# Nanobody substitutions at the interface with a DUF6036 protein

The target was a bacterial DUF6036 domain-containing protein.

Target sequence: MEKKRVETLLRIFNENKVDYILIGAFSFVAHGYARYTMDVDIMIKPTLENAKRCYKALETFGYDLQGEDTSLLMNKKVLFRDYSLLVDIHPSAAGVTFEEVWKNKKLDKVGDTPAYFASLDDIIKMKKAAGRPKDILDLENLTRLKKEKKHGKEL

Starting nanobody, numbered sequentially along the chain: QVQLVESGGGLVQAGGSLRLSCAASGLVSSLHAMAWFRRAPGKEREFVAAIYLKGGNIYYADSVKGRFTISRDHAKNTVSLQMNSLRPEDTAVYYCAATSEIIISRSLLVADMNYWGQGTRVTVSA

Folding the sequences together gives this model.
Amino acid sequence: MEKKRVETLLRIFNENKVDYILIGAFSFVAHGYARYTMDVDIMIKPTLENAKRCYKALETFGYDLQGEDTSLLMNKKVLFRDYSLLVDIHPSAAGVTFEEVWKNKKLDKVGDTPAYFASLDDIIKMKKAAGRPKDILDLENLTRLKKEKKHGKEL
Amino acid sequence: QVQLVESGGGLVQAGGSLRLSCAASGLVSSLHAMAWFRRAPGKEREFVAAIYLKGGNIYYADSVKGRFTISRDHAKNTVSLQMNSLRPEDTAVYYCAATSEIIISRSLLVADMNYWGQGTRVTVSA
């Protein structure tokens, strides 16, 4: 099951003290919007120390990193592919800064594993800035969900 | 833009050998990896072999390990696939592919490739 592999990955990230935030479609579950995705998009603090921790976590999970330069994660999106789990590690995202997303992060769970998620507002900013066709549809749904959450809390 | 042109396909008897070549042109400095995929009749494209251009790491699908060798001529921006001990099940159209995405994997996915050649046909007779 893909979800159990994601739980394992996130547990390892937590154990290695990786500074990370789930973004993209997988993060939508923390806000009540479920959309099928094959990818796990993870934004990390773009420092050398955190990149080293992230690489160590990915190696522990089972990726063979073959001495790749750990500093890549400070500046470049890197795609990690292991048979059934697609993991994209992002040092940055459109429309936001890491510090902004980190300040607004939400603690929630994937299964039984605690994990940090981007706030609904920051996800909306990212989708608005990216502007891809799938982002436009996601933006419409997320904006509606934001209005529904505010209305429901006031009731 | 990157263009990829394959050559070297043909008909060969089982147990024989064939060498495929892929010439890359255009913005080749932007590429991270080049790979061979193949498409057998009635099947989906499948990964065969990859070479990562910066680190030189090489990976093969299990079905071709020990029989196929991928290599690179850096000066000519050419990647070759030496195919030995060919079997009838190796019959396929072979595609050269390339990506500018930074990928860490023992294999590459069709969806992660940015550029594709036209393909070259390999037929292995019994």

All structures and outcomes here were computed, not measured, with the effect of each substitution inferred from the predicted interface.

## Round 1: D112E

The starting nanobody served as the first reference. Its CDR3 residue D112, which formed a salt bridge with target R81, was lengthened to glutamate. The calculation strongly disfavored this variant. No reliable binding geometry emerged, so there were no new contacts to inspect. Since the charge was unchanged, the extra methylene group was the likely problem.

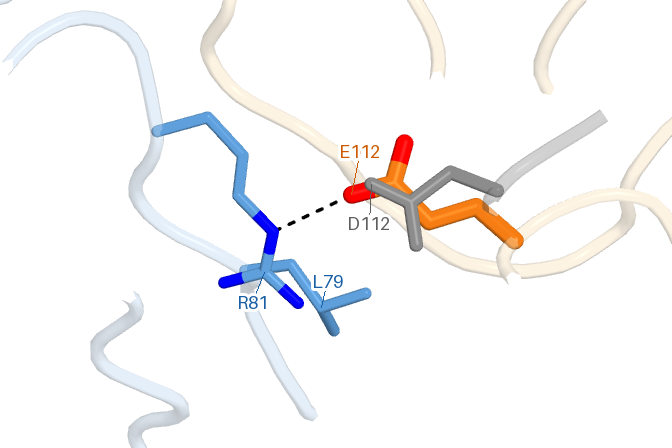
D112E near target L79 and R81, with the old side chain in gray, the new one in orange and target residues in blue. In every panel, a dashed line is a polar contact in that particular model; the text counts only contacts that most of the models share.

## Round 2: I102P, S105T and D112S

Three CDR3 positions changed together. Binder I102 had rested against target L72, K76 and V78 and shared a backbone hydrogen bond with L79, while S105 and D112 both met target R81.

The result was expected to be a much weaker binder, and it could not be placed on the target with confidence. Proline lacks an amide hydrogen and could have disrupted the backbone pairing, and serine cannot form a salt bridge, but neither effect was isolated.

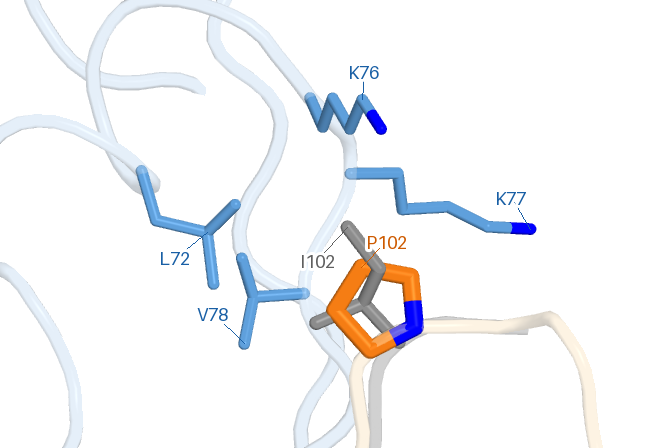
I102P beside target L72, K76, K77 and V78.

## Round 3: S105A

In CDR3, S105 lay against target R81, and alanine removed only its hydroxyl. This substitution was favored by the calculation and became the new reference.

A105 still touched R81. Elsewhere, binder I104 lost contact with target E68 and V78, and binder L109 with target L86, so the contacts did not explain the gain. One possibility was that the hydroxyl had been partly buried without a hydrogen-bonding partner.

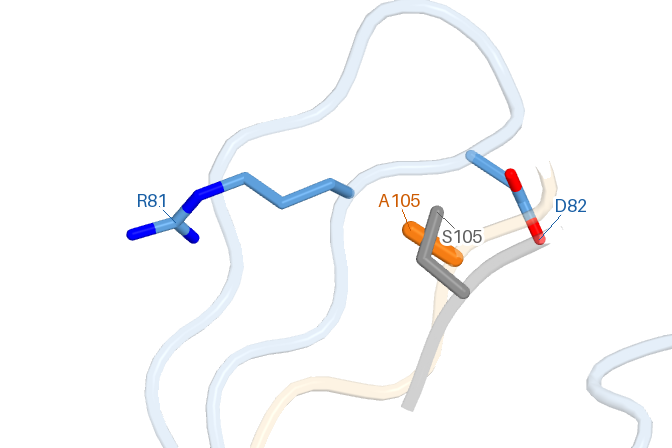
S105A next to target R81 and D82.

## Round 4: I103Y

Tyrosine replaced CDR3 residue I103, which sat against L79 on a strand of the target. The variant was expected to bind more weakly than the reference and was dropped.

Y103 kept the L79 contact and also reached target R81, while neighboring binder I102 lost target K76. The bulky ring may have shifted a stretch of CDR3 that needed to lie close along the strand.

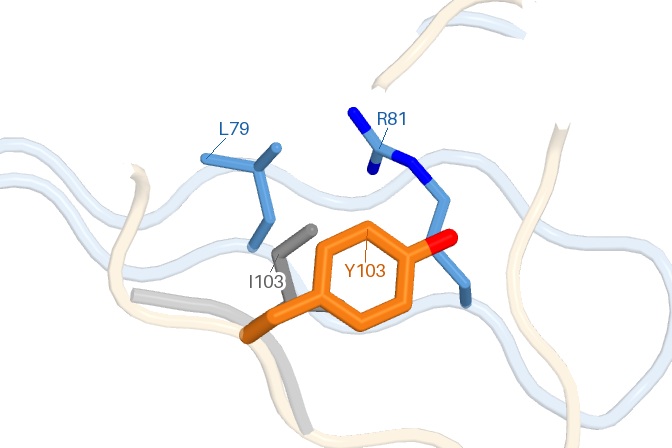
I103Y with target L79 and R81.

## Round 5: A105N

The alanine at binder position 105, in contact with target R81, became asparagine. The calculation disfavored this by a wide margin, so alanine stayed.

N105 still met R81, and its backbone hydrogen-bonded to target Q66. Binder I104 regained target E68, but the backbone of binder R106 lost its hydrogen bond to target D82. The larger polar side chain probably fitted only by rearranging the loop.

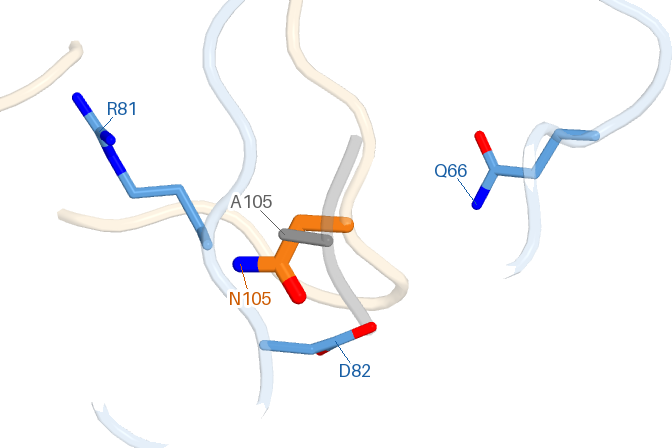
A105N among target Q66, R81 and D82.

## Round 6: Y52S

CDR2 residue Y52, which only grazed target Q66, was cut back to serine. The calculation had no clear preference, and the reference kept its tyrosine. S52 made no consistent contact with the target, which suggested that the ring had contributed little in this background.

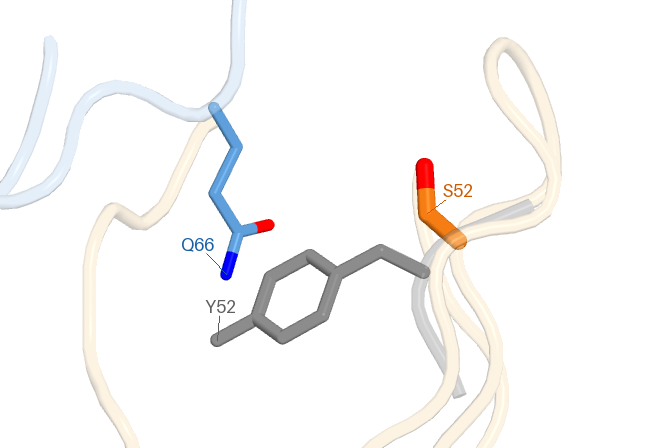
Y52S near target Q66.

## Round 7: H32F

In CDR1, H32 made marginal contact with target E68 before being exchanged for phenylalanine. A weaker binder was expected from this substitution, and it was set aside.

F32 had no lasting target contact, although binder I103 gained target R81 and binder I104 gained Q66 and E68. Those additions did not account for the decline. A polar ring may simply have been a better neighbor for the acidic E68.

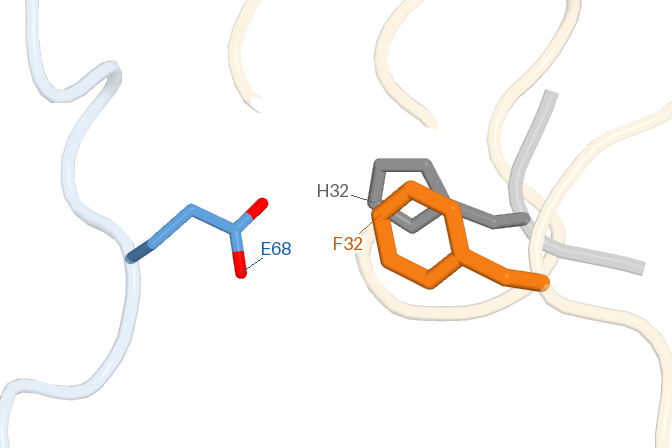
H32F near target E68.

## Round 8: D112E

Glutamate again replaced binder D112, the salt-bridge partner of target R81, this time in the reference carrying A105. It was heavily disfavored by the calculation.

Here the modelled E112 still formed the salt bridge, so the contacts offered no explanation. Taken with round 1, the result suggested that the shorter reach of aspartate mattered, perhaps for holding CDR3 in shape.

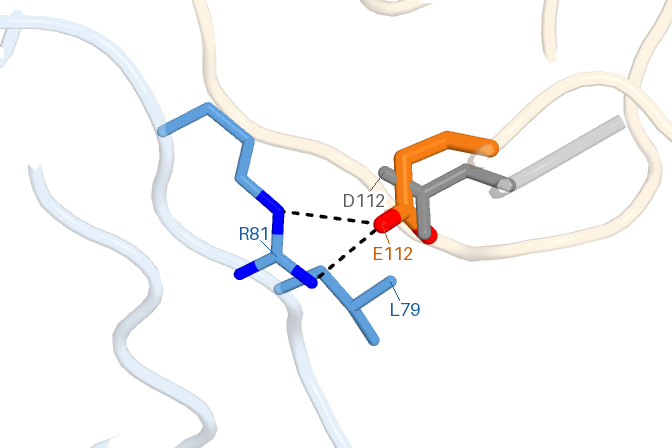
D112E beside target L79 and R81.

## Round 9: K54Y

CDR2 residue K54, which formed a salt bridge with E68 in a target loop, became tyrosine. The variant was expected to be a weaker binder, and lysine was retained.

Y54 found no stable partner. Binder I104 picked up target E68 and V78, and binder R106 gained a salt bridge to target D64, but these apparently did not make up for the lost charge pair in CDR2.

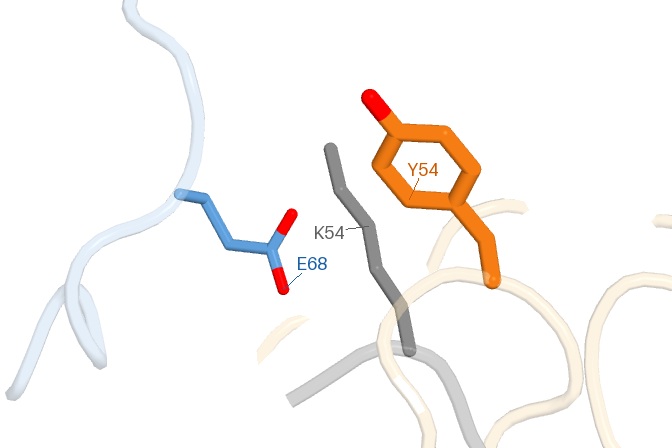
K54Y with target E68.

## Round 10: G55L

Leucine went in at CDR2 position 55, where glycine had made no persistent target contact. The calculation favored it, and the reference now carried both G55L and S105A.

L55 settled against target G67 and E68. Because G67 has no side chain, it probably left a patch of loop that leucine could cover along with the aliphatic part of E68, extending the interface without displacing other contacts.

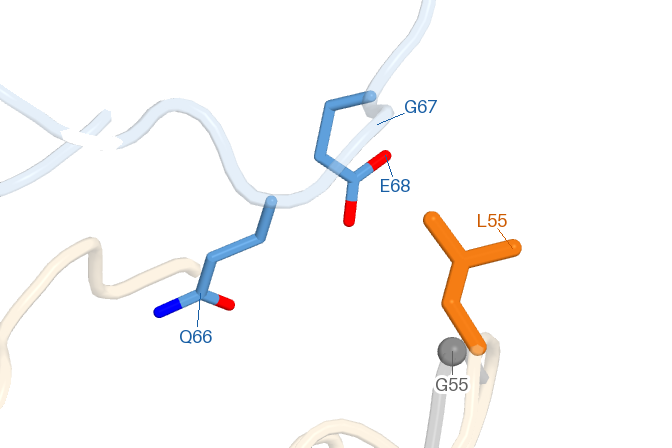
G55L alongside target Q66, G67 and E68.

## Round 11: L55N, I102V and N114S

Before these substitutions, binder L55 covered target G67 and E68, and binder I102 touched target L72 and V78 while pairing with the L79 backbone. N114 in CDR3 had no regular target contact. The combination was disfavored by the calculation and was not kept.

N55 hydrogen-bonded to E68, V102 preserved the old contacts and added target K76, and S114 stayed uninvolved. Binder I104 gained target E68 and V78, but binder K54 lost its salt bridge to E68, and Y52 lost target Q66. Disturbance of CDR2 was a plausible cause, though the three effects could not be separated.

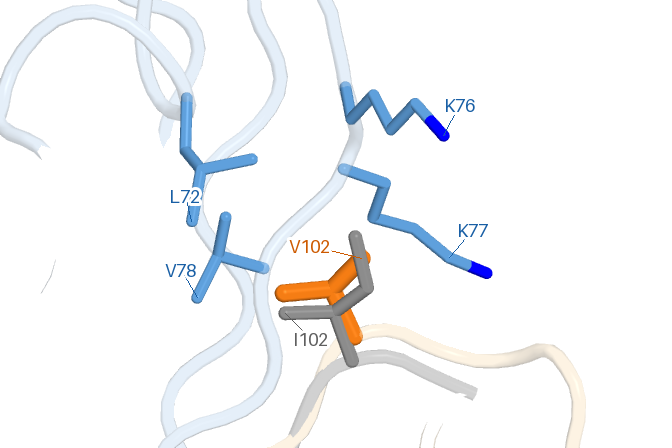
I102V beside target L72, K76, K77 and V78.

## Round 12: L55M, I103Y and R106Y

In the reference, binder L55 met target G67 and E68, and I103 met target L79. CDR3 residue R106 formed a salt bridge with target D64 and, through its backbone, a hydrogen bond to D82.

With all three replaced, the design was expected to be a far weaker binder, and its position on the target was uncertain. I103Y had already been disfavored alone, and removing the arginine charge may have added to the cost. The effect of methionine remained unknown.

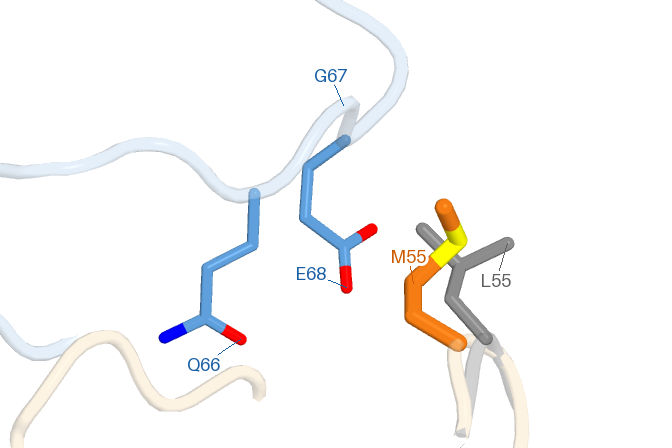
L55M near target Q66, G67 and E68.

## Round 13: R106G

This round changed binder R106 alone, removing the side chain that paired with target D64 at a position whose backbone bonded to D82. The calculation strongly disfavored the glycine.

G106 only brushed target Q66 and D82. Binder I103 and I104 gained contacts, but in CDR2, Y52 and Y59 lost target Q66 and L55 lost E68. Losing the charge and loosening the backbone probably altered how the whole nanobody sat.

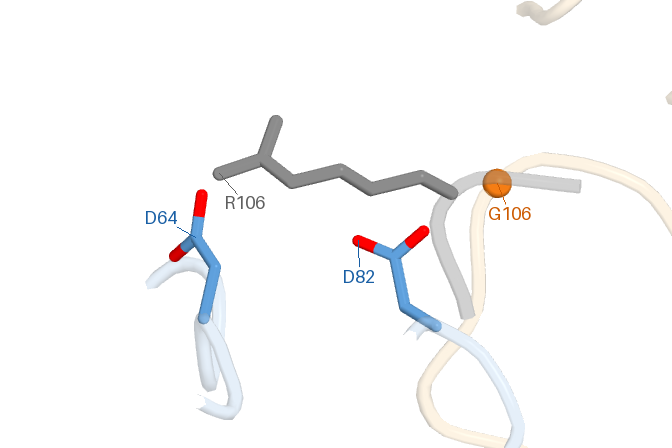
R106G with target D64 and D82.

## Round 14: E101K, I103V and A105S

In CDR3, E101 and I103 both leaned on target L79, and A105 on target R81. The substitutions reversed a charge, trimmed a methyl group and restored the starting serine. Together they were expected to give a stronger binder, and all three entered the reference.

K101 and V103 still touched L79, while S105 met R81 and now hydrogen-bonded to target D82. Binder I104 gained target Q66 and V78 but lost its backbone bond to R81. Having a partner for its hydroxyl could explain why serine was acceptable here when alanine had been preferred in round 3. No substitution was tested alone in this background, so the credit belonged to the set.

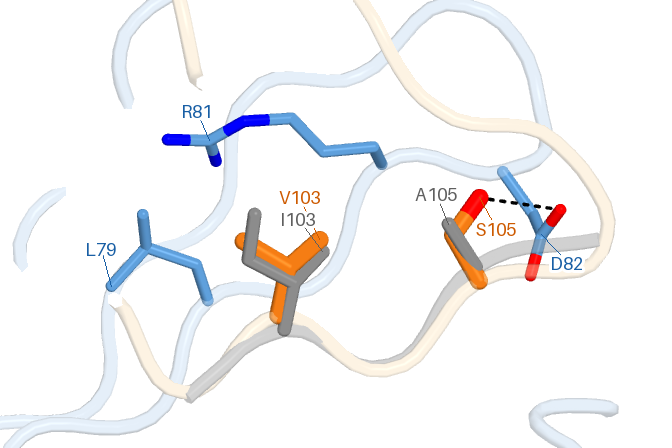
A105S and I103V with target L79, R81 and D82.

## Round 15: I104L

Binder I104, nestled among target L65, Q66, V78 and F80 and paired with the L79 backbone, became its isomer leucine. Predicted binding was about the same, and isoleucine remained.

L104 kept all those contacts and added target E68, while binder S105 traded its hydrogen bond to D82 for one to the target R81 backbone. This largely hydrophobic site seemed to accept either branching pattern.

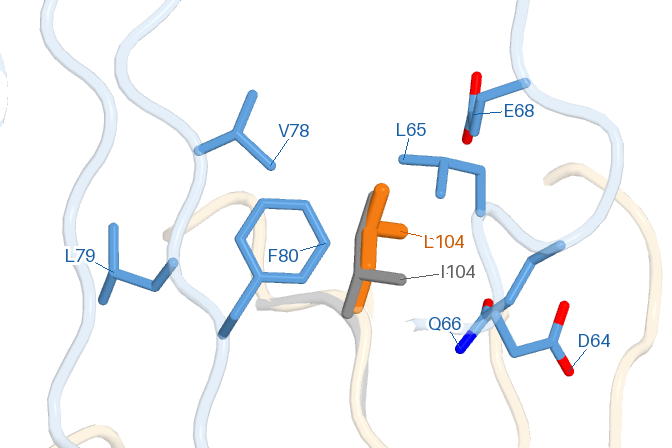
I104L among target D64, L65, Q66, E68, V78, L79 and F80.

## Round 16: R106Q

Glutamine replaced binder R106, which by now lay against target D82 and held it through both a salt bridge and a backbone hydrogen bond. The variant was expected to be a much weaker binder.

Q106 kept only the backbone bond. The backbone of binder S105 gained a hydrogen bond to target Q66, while binder N57 lost contact with that residue. As with glycine, the likely deficit was a long, positive side chain near the target's aspartates.

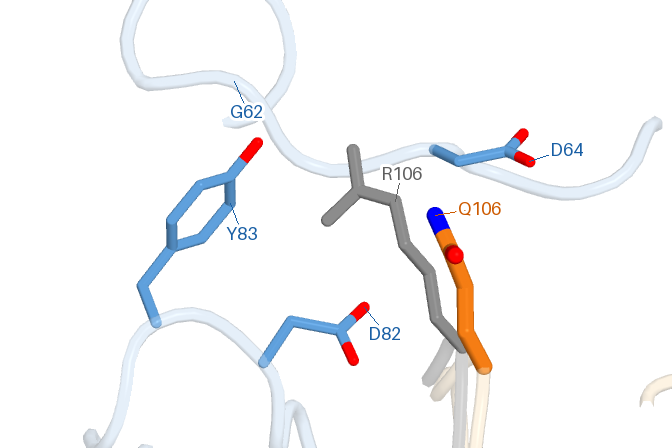
R106Q near target G62, D64, D82 and Y83.

## The final design and what the predictions favored

The best design was the round 14 reference, which differed from the start by G55L, E101K and I103V. It had a confidently predicted interface and was expected to be a much stronger binder than the starting nanobody.

Final sequence: QVQLVESGGGLVQAGGSLRLSCAASGLVSSLHAMAWFRRAPGKEREFVAAIYLKLGNIYYADSVKGRFTISRDHAKNTVSLQMNSLRPEDTAVYYCAATSKIVISRSLLVADMNYWGQGTRVTVSA

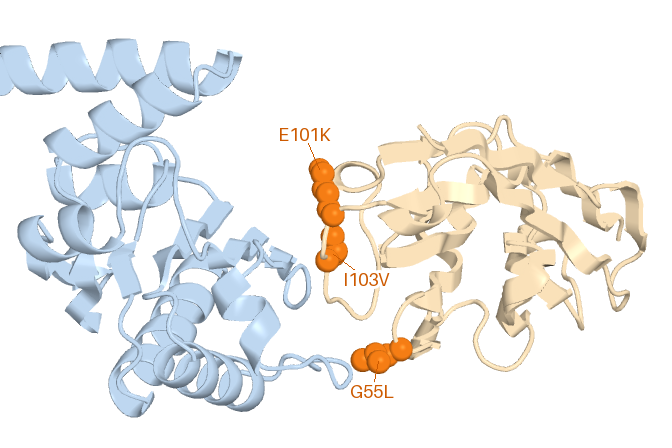
The final complex, with the target in pale blue, the binder in pale orange and the side chains that differ from the start as orange spheres.

The predictions favored a CDR3 lying along the target strand from V78 to F80, with binder positions 102 and 104 pairing with the L79 backbone. Aliphatic side chains suited this stretch: isoleucine at 102, isoleucine or valine at 103, and isoleucine or leucine at 104. Position 105 did best when small, as alanine or serine depending on its neighbors. Two charged binder residues were especially sensitive, R106 near target D64 and D82, and D112 against target R81.

In CDR2, the preferred arrangement covered the target loop from D64 to E68, with K54 pairing with E68, L55 over G67 and E68, and Y59 against Q66. The calculations argued against tyrosine at 54 or 103, phenylalanine at 32, asparagine at 105, loss of the arginine at 106, and even glutamate at 112. Proline at 102 was also suspect, though it was tried only in combination.